Q: What is the target, and where does the binder sit?

A: It is signal peptidase I from Mycoplasmopsis gallopavonis, possibly just one domain of it. The binder, a nanobody, sits along a target strand and reaches nearby loops and helical residues. All structures and binding effects here are computed, not measured.

Q: The target sequence is: MEPLLKNGAIKLAIKKSNYKKGDFIIFKENDLYLVKMLVAKEGDHLIISNNHLFVNNIDLSHLFQGDFGDDLELIIPQKQAFVLGVNLNFSYDSRNFGLIELSRIESCIIL

The starting nanobody is: EVQLVESGGGLVQAGGSLRLSCVASGIIIEDHVLAWYRQPPGNERDWVATIQEDITFYADSVKGRFTVSRDNAKNTLYLQMNSLEPEDTATYYCWDANRRIWGQGTLVTVSS

How are the designs numbered and compared?

A: Numbering runs sequentially along each chain, not by an antibody scheme. Each step makes one or more swaps in the best design so far, called the reference.

Q: The first swap is F57A, in CDR2. Binder F57 lies against target H45, E73, L74 and I75. What happens?

A: It is a large predicted loss, with no reliable pose for the binder. Alanine probably leaves bare the surface that the ring covers.

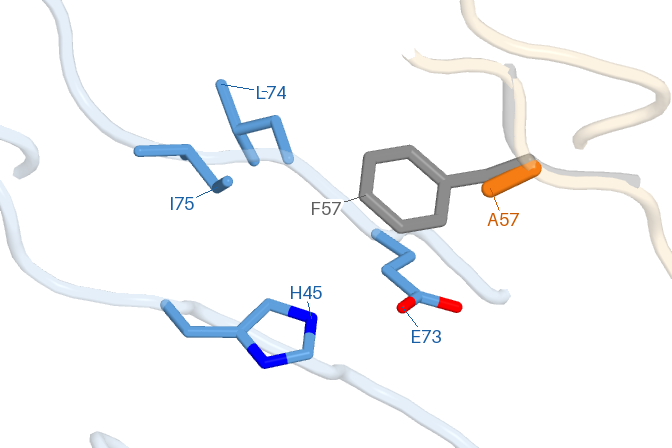
F57A beside target H45, E73, L74 and I75, with the old side chain gray, the new one orange and target residues blue. Throughout, dashed lines are the polar contacts of just the one model drawn; the text follows the consensus of the predictions, so the two can differ.

Q: What about Q52F with R100V? Binder Q52, in CDR2, hydrogen-bonds to the backbone of target I75. Binder R100, in CDR3, forms a salt bridge with target E29 and touches target F97 and G98, near the like-charged R104.

A: The calculation strongly disfavors the pair and finds no convincing placement. Neither new side chain can make those polar bonds, but either swap could be responsible.

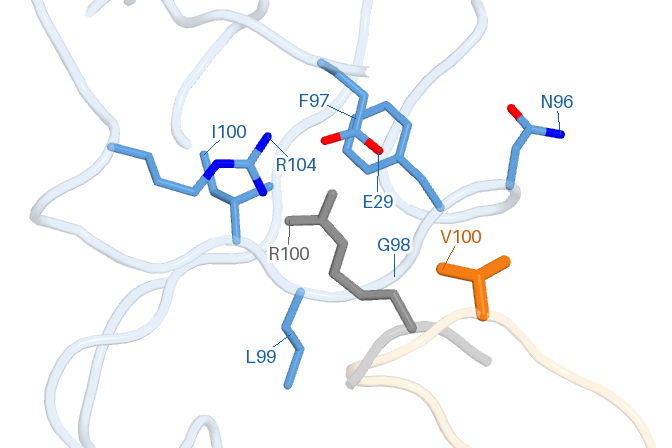
R100V among target residues including E29, F97, G98 and R104.

Q: Next come V33D and N98L. Binder V33, in CDR1, rests on target L74 and P77, while binder N98, in CDR3, grazes target P77 and L99.

A: That is a predicted loss, and the pose is uncertain. A charge on a nonpolar patch may be costly, though the two swaps cannot be separated.

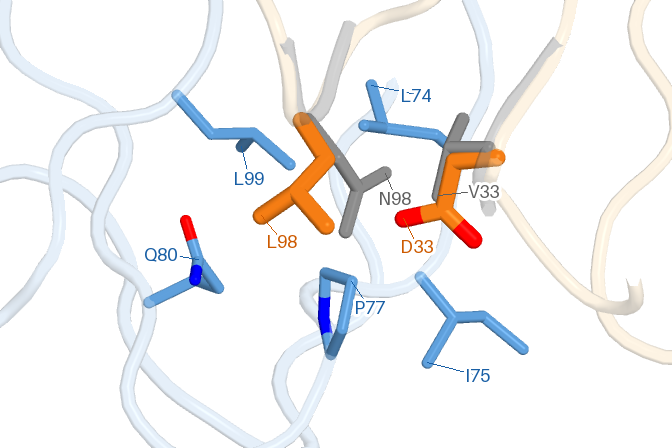
V33D and N98L laid onto the earlier pose, near target L74, I75, P77, Q80 and L99.

Q: And N98S alone, changing that same light contact with target P77 and L99?

A: The prediction is essentially unchanged, so the start remains the reference. Serine brushes target P77, Q80 and L99, and binder T50 gains contact with target L74, apparently too little to matter.

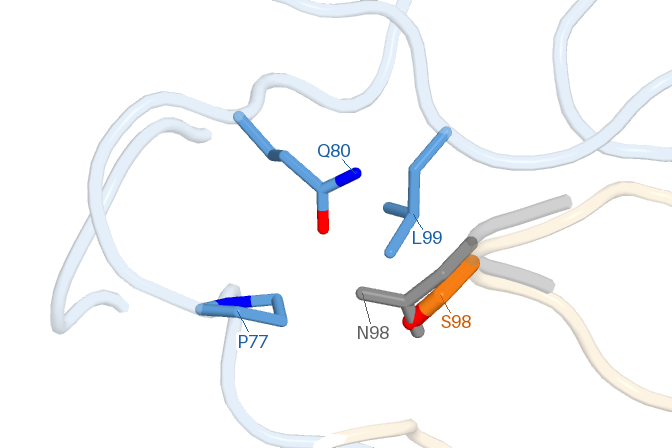
N98S near target P77, Q80 and L99.

Q: Binder T50, in CDR2, hydrogen-bonds to the backbone of target E73. How does T50L fare?

A: It is heavily disfavored by the calculation, and no dependable pose emerges. Leucine lacks the hydroxyl for that bond, and its bulk may crowd the strand.

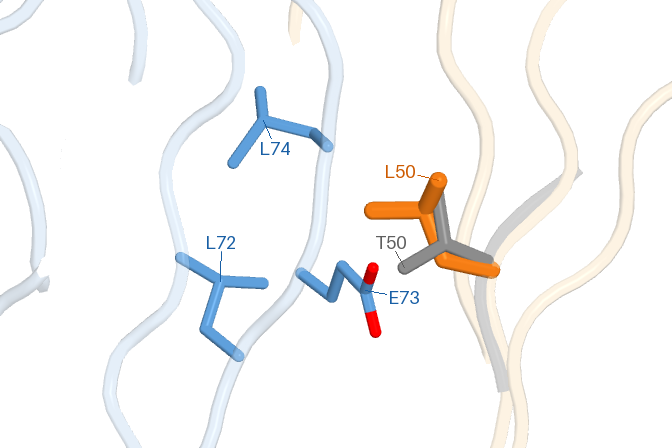
T50L laid onto the earlier pose, beside target L72, E73 and L74.

Q: Binder A97, in CDR3, touches target L99, and their backbones share a hydrogen bond. What does A97S do?

A: A large predicted loss follows, leaving the binder without a clear placement. The added hydroxyl probably suits these nonpolar surroundings poorly.

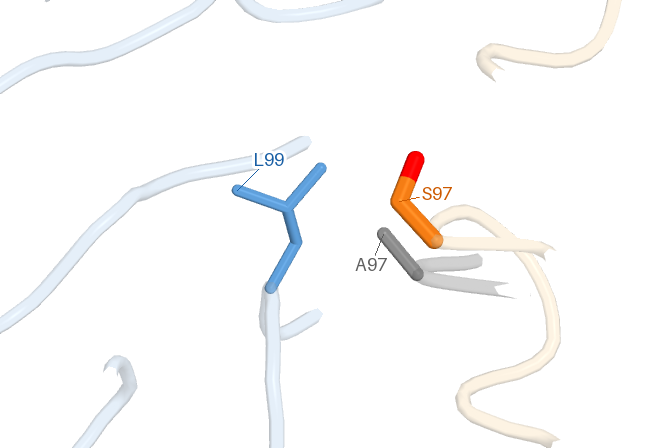
A97S beside target L99.

Q: And A97L, replacing the same alanine against target L99?

A: This is a predicted gain and becomes the reference. Leucine keeps the contact and backbone bond with target L99 and also reaches L72, likely filling hydrophobic space that alanine leaves empty. In the framework, binder Y37 gains a hydrogen bond to the backbone of target D71, and binder R45 a salt bridge with target D70.

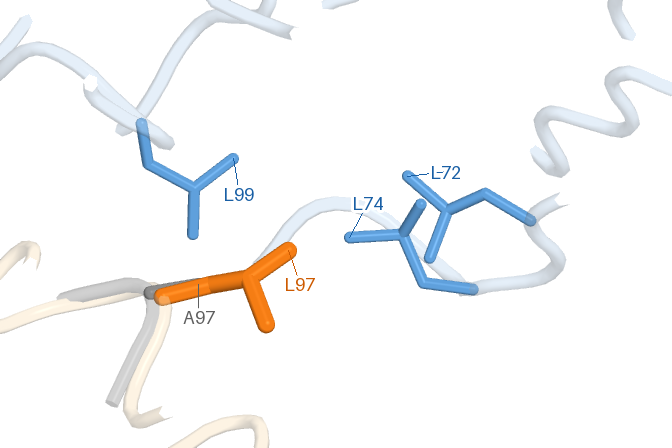
A97L among target L72, L74 and L99.

Q: Now take L34I with I55A. Binder L34, in CDR1, has no consistent target contact, and binder I55, in CDR2, leans on target I75.

A: The calculation favors the pair, and both are carried forward. Binder I34 still has no steady contact, and A55 only skims target I75. Binder N98 gains a hydrogen bond to target Q80, while binder R100 loses its bond to the backbone of target F97 and its closeness to target R104. The benefit may be indirect, and neither swap can be credited alone.

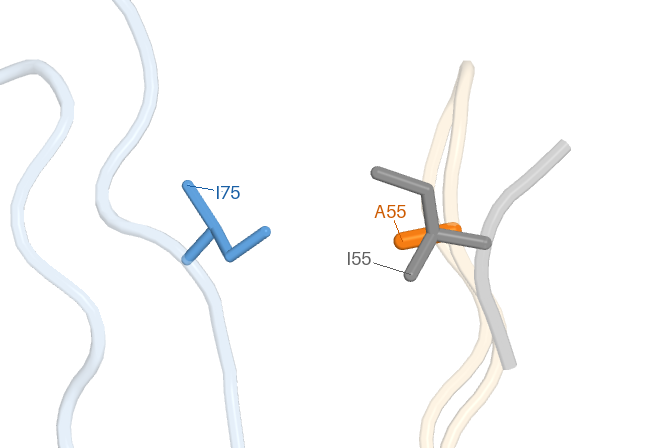
I55A beside target I75.

Q: What about Q52T? Binder Q52 touches target I75 and hydrogen-bonds to its backbone.

A: The result is a predicted loss. Threonine contacts target L74 and I75 but lacks the bond, probably because it is too short. The binder also loses contacts from V33 to target L99, L97 to target L72, and N98 to target Q80.

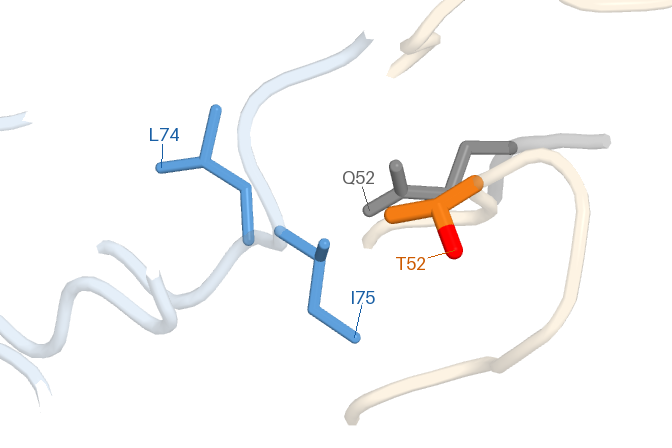
Q52T beside target L74 and I75.

Q: Binder L97 sits against target L72 and L99, with a backbone bond to the latter. How does L97P compare?

A: It is strongly disfavored by the calculation. Proline only grazes target F97, G98 and L99, and binder V33 loses contact with target L99. Proline has no backbone NH to donate, and its ring may also distort the loop.

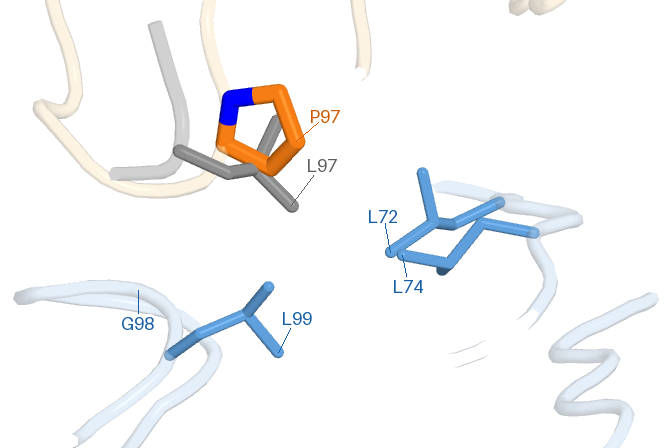
L97P among target L72, L74, G98 and L99.

Q: And L97F, from the same leucine touching target L72 and L99?

A: A predicted gain makes this the reference. The ring contacts target L72, L74 and L99, probably covering the leucine cluster more fully, although the backbone bond is not seen here. Binder T50 now touches target L74. Binder Y37 loses its contacts with target D70 and D71, while binder W47 gains a backbone hydrogen bond to target D70, and binder D46 comes near that like-charged residue.

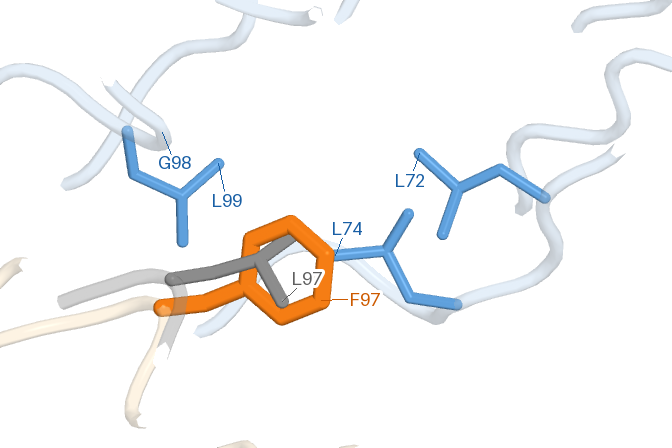
L97F among target L72, L74, G98 and L99.

Q: What does F57S do, where the binder's ring covers target H45, E73, L74 and I75?

A: It brings a large predicted loss and no trustworthy pose. Like alanine, serine is presumably too small to span that surface.

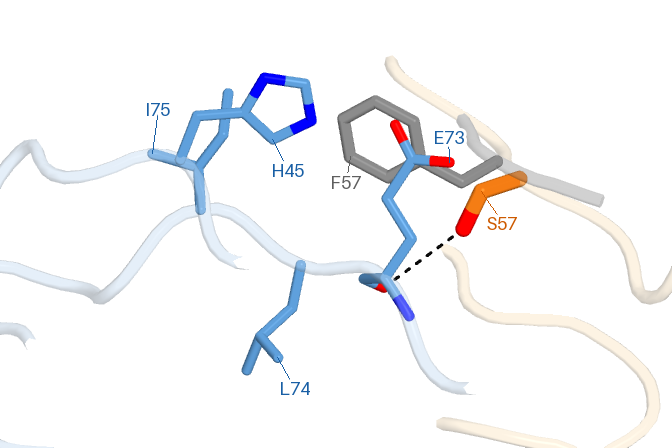
F57S beside target H45, E73, L74 and I75.

Q: Binder F97 contacts target L72, L74 and L99. What about F97M?

A: The calculation disfavors it. Yet methionine touches all three leucines, reaches target F82 and makes the backbone bond with target L99, while binder W95 gains contact with target G98. The contacts do not explain the result, though a flexible chain may cost more to hold in place than a ring.

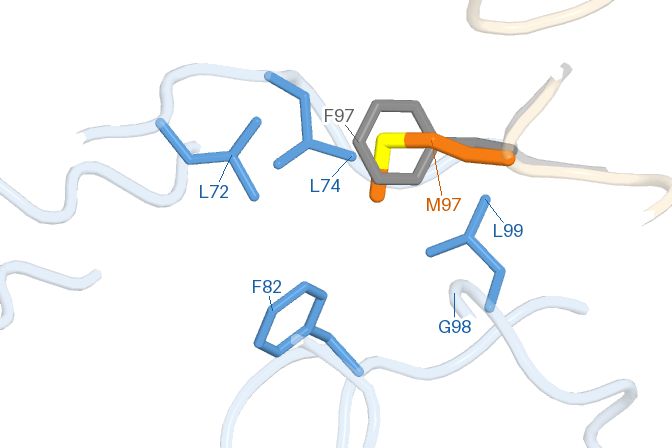
F97M among target L72, L74, F82, G98 and L99.

Q: How does F57L fare, changing the binder's ring over target H45, E73, L74 and I75?

A: The predicted loss is large, with no settled pose. Hydrophobicity alone seems insufficient, which suggests that the broad, flat ring matters.

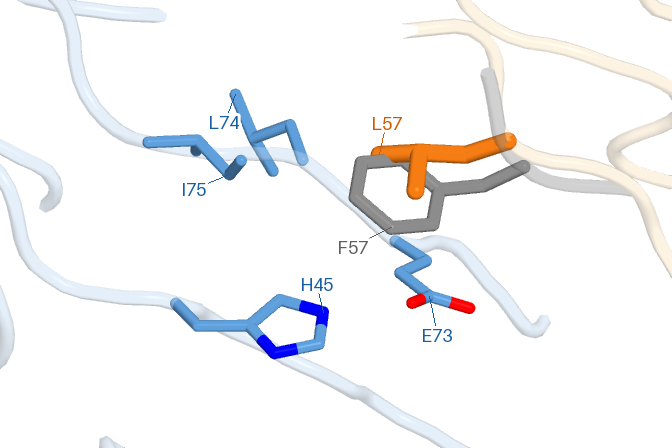
F57L beside target H45, E73, L74 and I75.

Q: And F97T, where the binder's phenylalanine meets target L72, L74 and L99?

A: That is sharply disfavored by the calculation, which cannot place the binder reliably. As with serine, a short polar side chain probably makes a poor partner for the leucines.

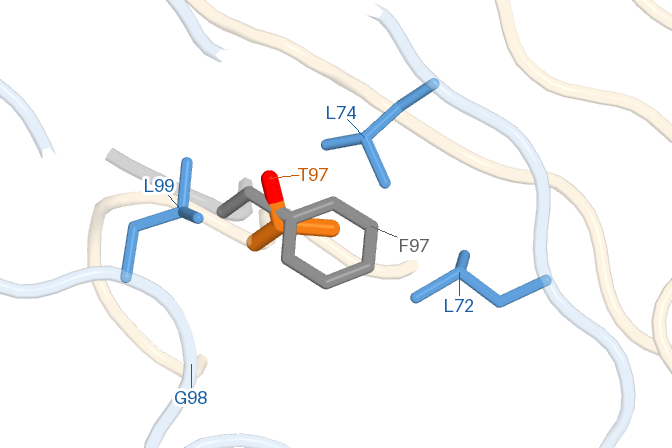
F97T among target L72, L74, G98 and L99.

Q: The next step pairs A55D with F97M. Binder A55 brushes target I75, and binder F97 covers the target's three leucines.

A: Together they give a large predicted loss. Binder D55 presses on target I75. Binder M97 touches target L74 and L99, with the backbone bond, but misses L72, and binder W95 gains contacts with target N96 and G98. Since F97M alone costs less, aspartate seems to add a penalty, perhaps by putting charge against a nonpolar side chain.

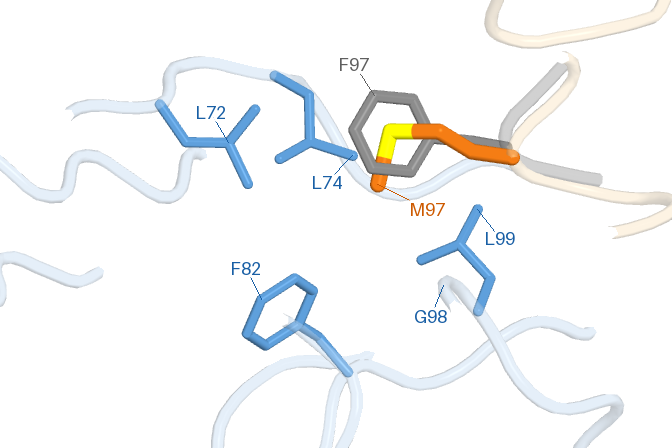
F97M among target L72, L74, F82, G98 and L99.

Q: What about T50L with W95N? Binder T50 bonds to the backbone of target E73 and touches L74. Binder W95, in CDR3, rests on target F97.

A: The calculation strongly disfavors this pair. The pose shifts, binder L50 touches target L72 instead, and N95 has no lasting contact. Binder W47 loses its bond to target D70, and binder F57 parts from target H45. T50L alone is a large predicted loss in the starting design, so the share due to W95N is unclear.

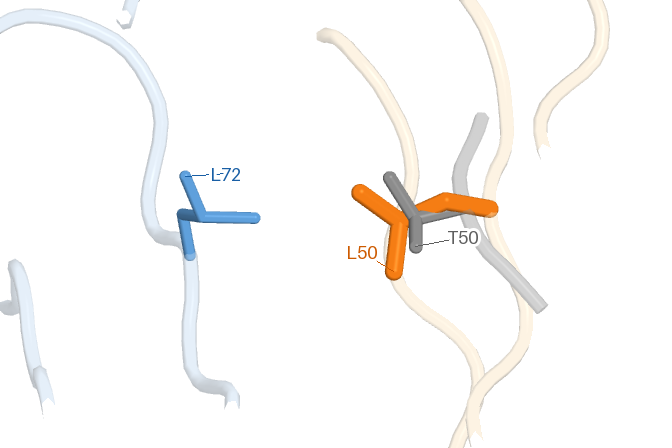
T50L beside target L72, with the old binder laid onto the new pose.

Q: In the current reference, binder N98 only grazes target P77. What does N98S do here?

A: It yields a predicted gain and joins the reference. Serine hydrogen-bonds to target Q80, a plausible reason. The same swap is neutral in the starting design, so the intervening swaps may position the loop to use it.

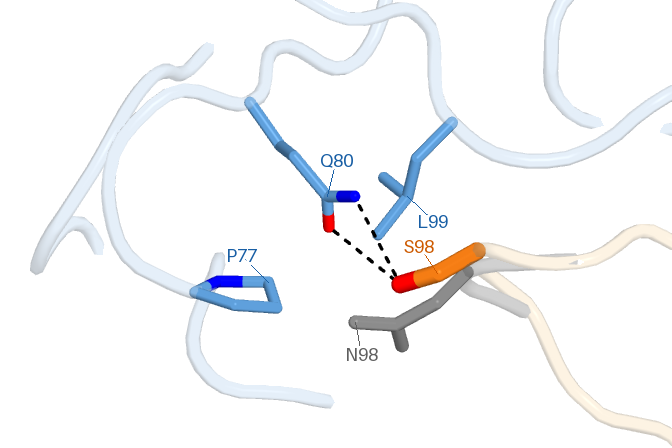
N98S near target P77, Q80 and L99.

Q: And F57L in this reference, with binder F57 still on target H45, E73, L74 and I75?

A: Again there is a large predicted loss, with no credible pose. The change in CDR3 apparently cannot make up for the missing ring.

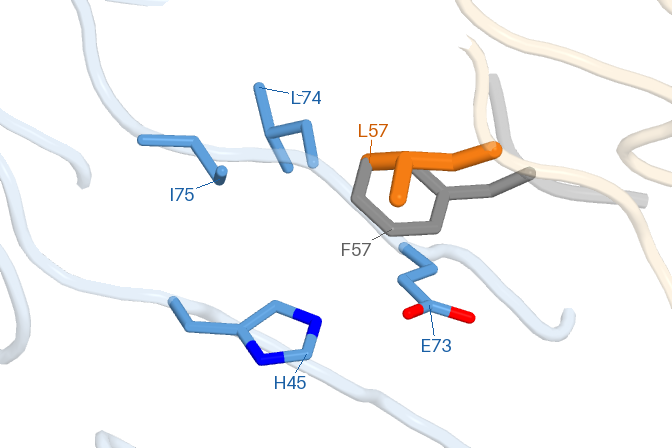
F57L beside target H45, E73, L74 and I75.

Q: Which design is best overall?

A: The one carrying L34I, I55A, A97F and N98S. It shows a large predicted gain over the start, and its interface is modelled with confidence.

Its sequence is: EVQLVESGGGLVQAGGSLRLSCVASGIIIEDHVIAWYRQPPGNERDWVATIQEDATFYADSVKGRFTVSRDNAKNTLYLQMNSLEPEDTATYYCWDFSRRIWGQGTLVTVSS

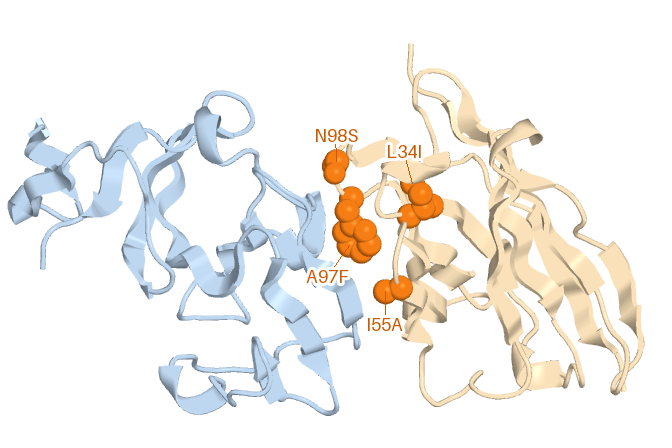
The whole final complex, with the target pale blue, the binder pale orange and side chains that differ from the start as orange spheres.

Q: So what does this target want from a binder?

A: The predictions favor two phenylalanines on the binder. One at position 57 spans target H45, E73, L74 and I75. The other, at 97, covers target L72, L74 and L99, and in the final model also makes the backbone bond with L99.

They also favor hydrogen bonds along the target strand's backbone, from binder T50 to target E73 and binder Q52 to target I75. In the final setting, binder S98 adds one to target Q80. Binder V33 and W95 supply nonpolar contacts, and R100 a salt bridge to target E29, though none is tested alone. Binder W47, lying along target D71, L72 and E73, is never swapped.

The predictions argue against smaller side chains at binder position 57, small polar residues or proline at 97, leucine at 50 and threonine at 52. Less certainly, since the evidence comes from paired swaps, they also disfavor aspartate at 33 or 55, facing the target's nonpolar surface.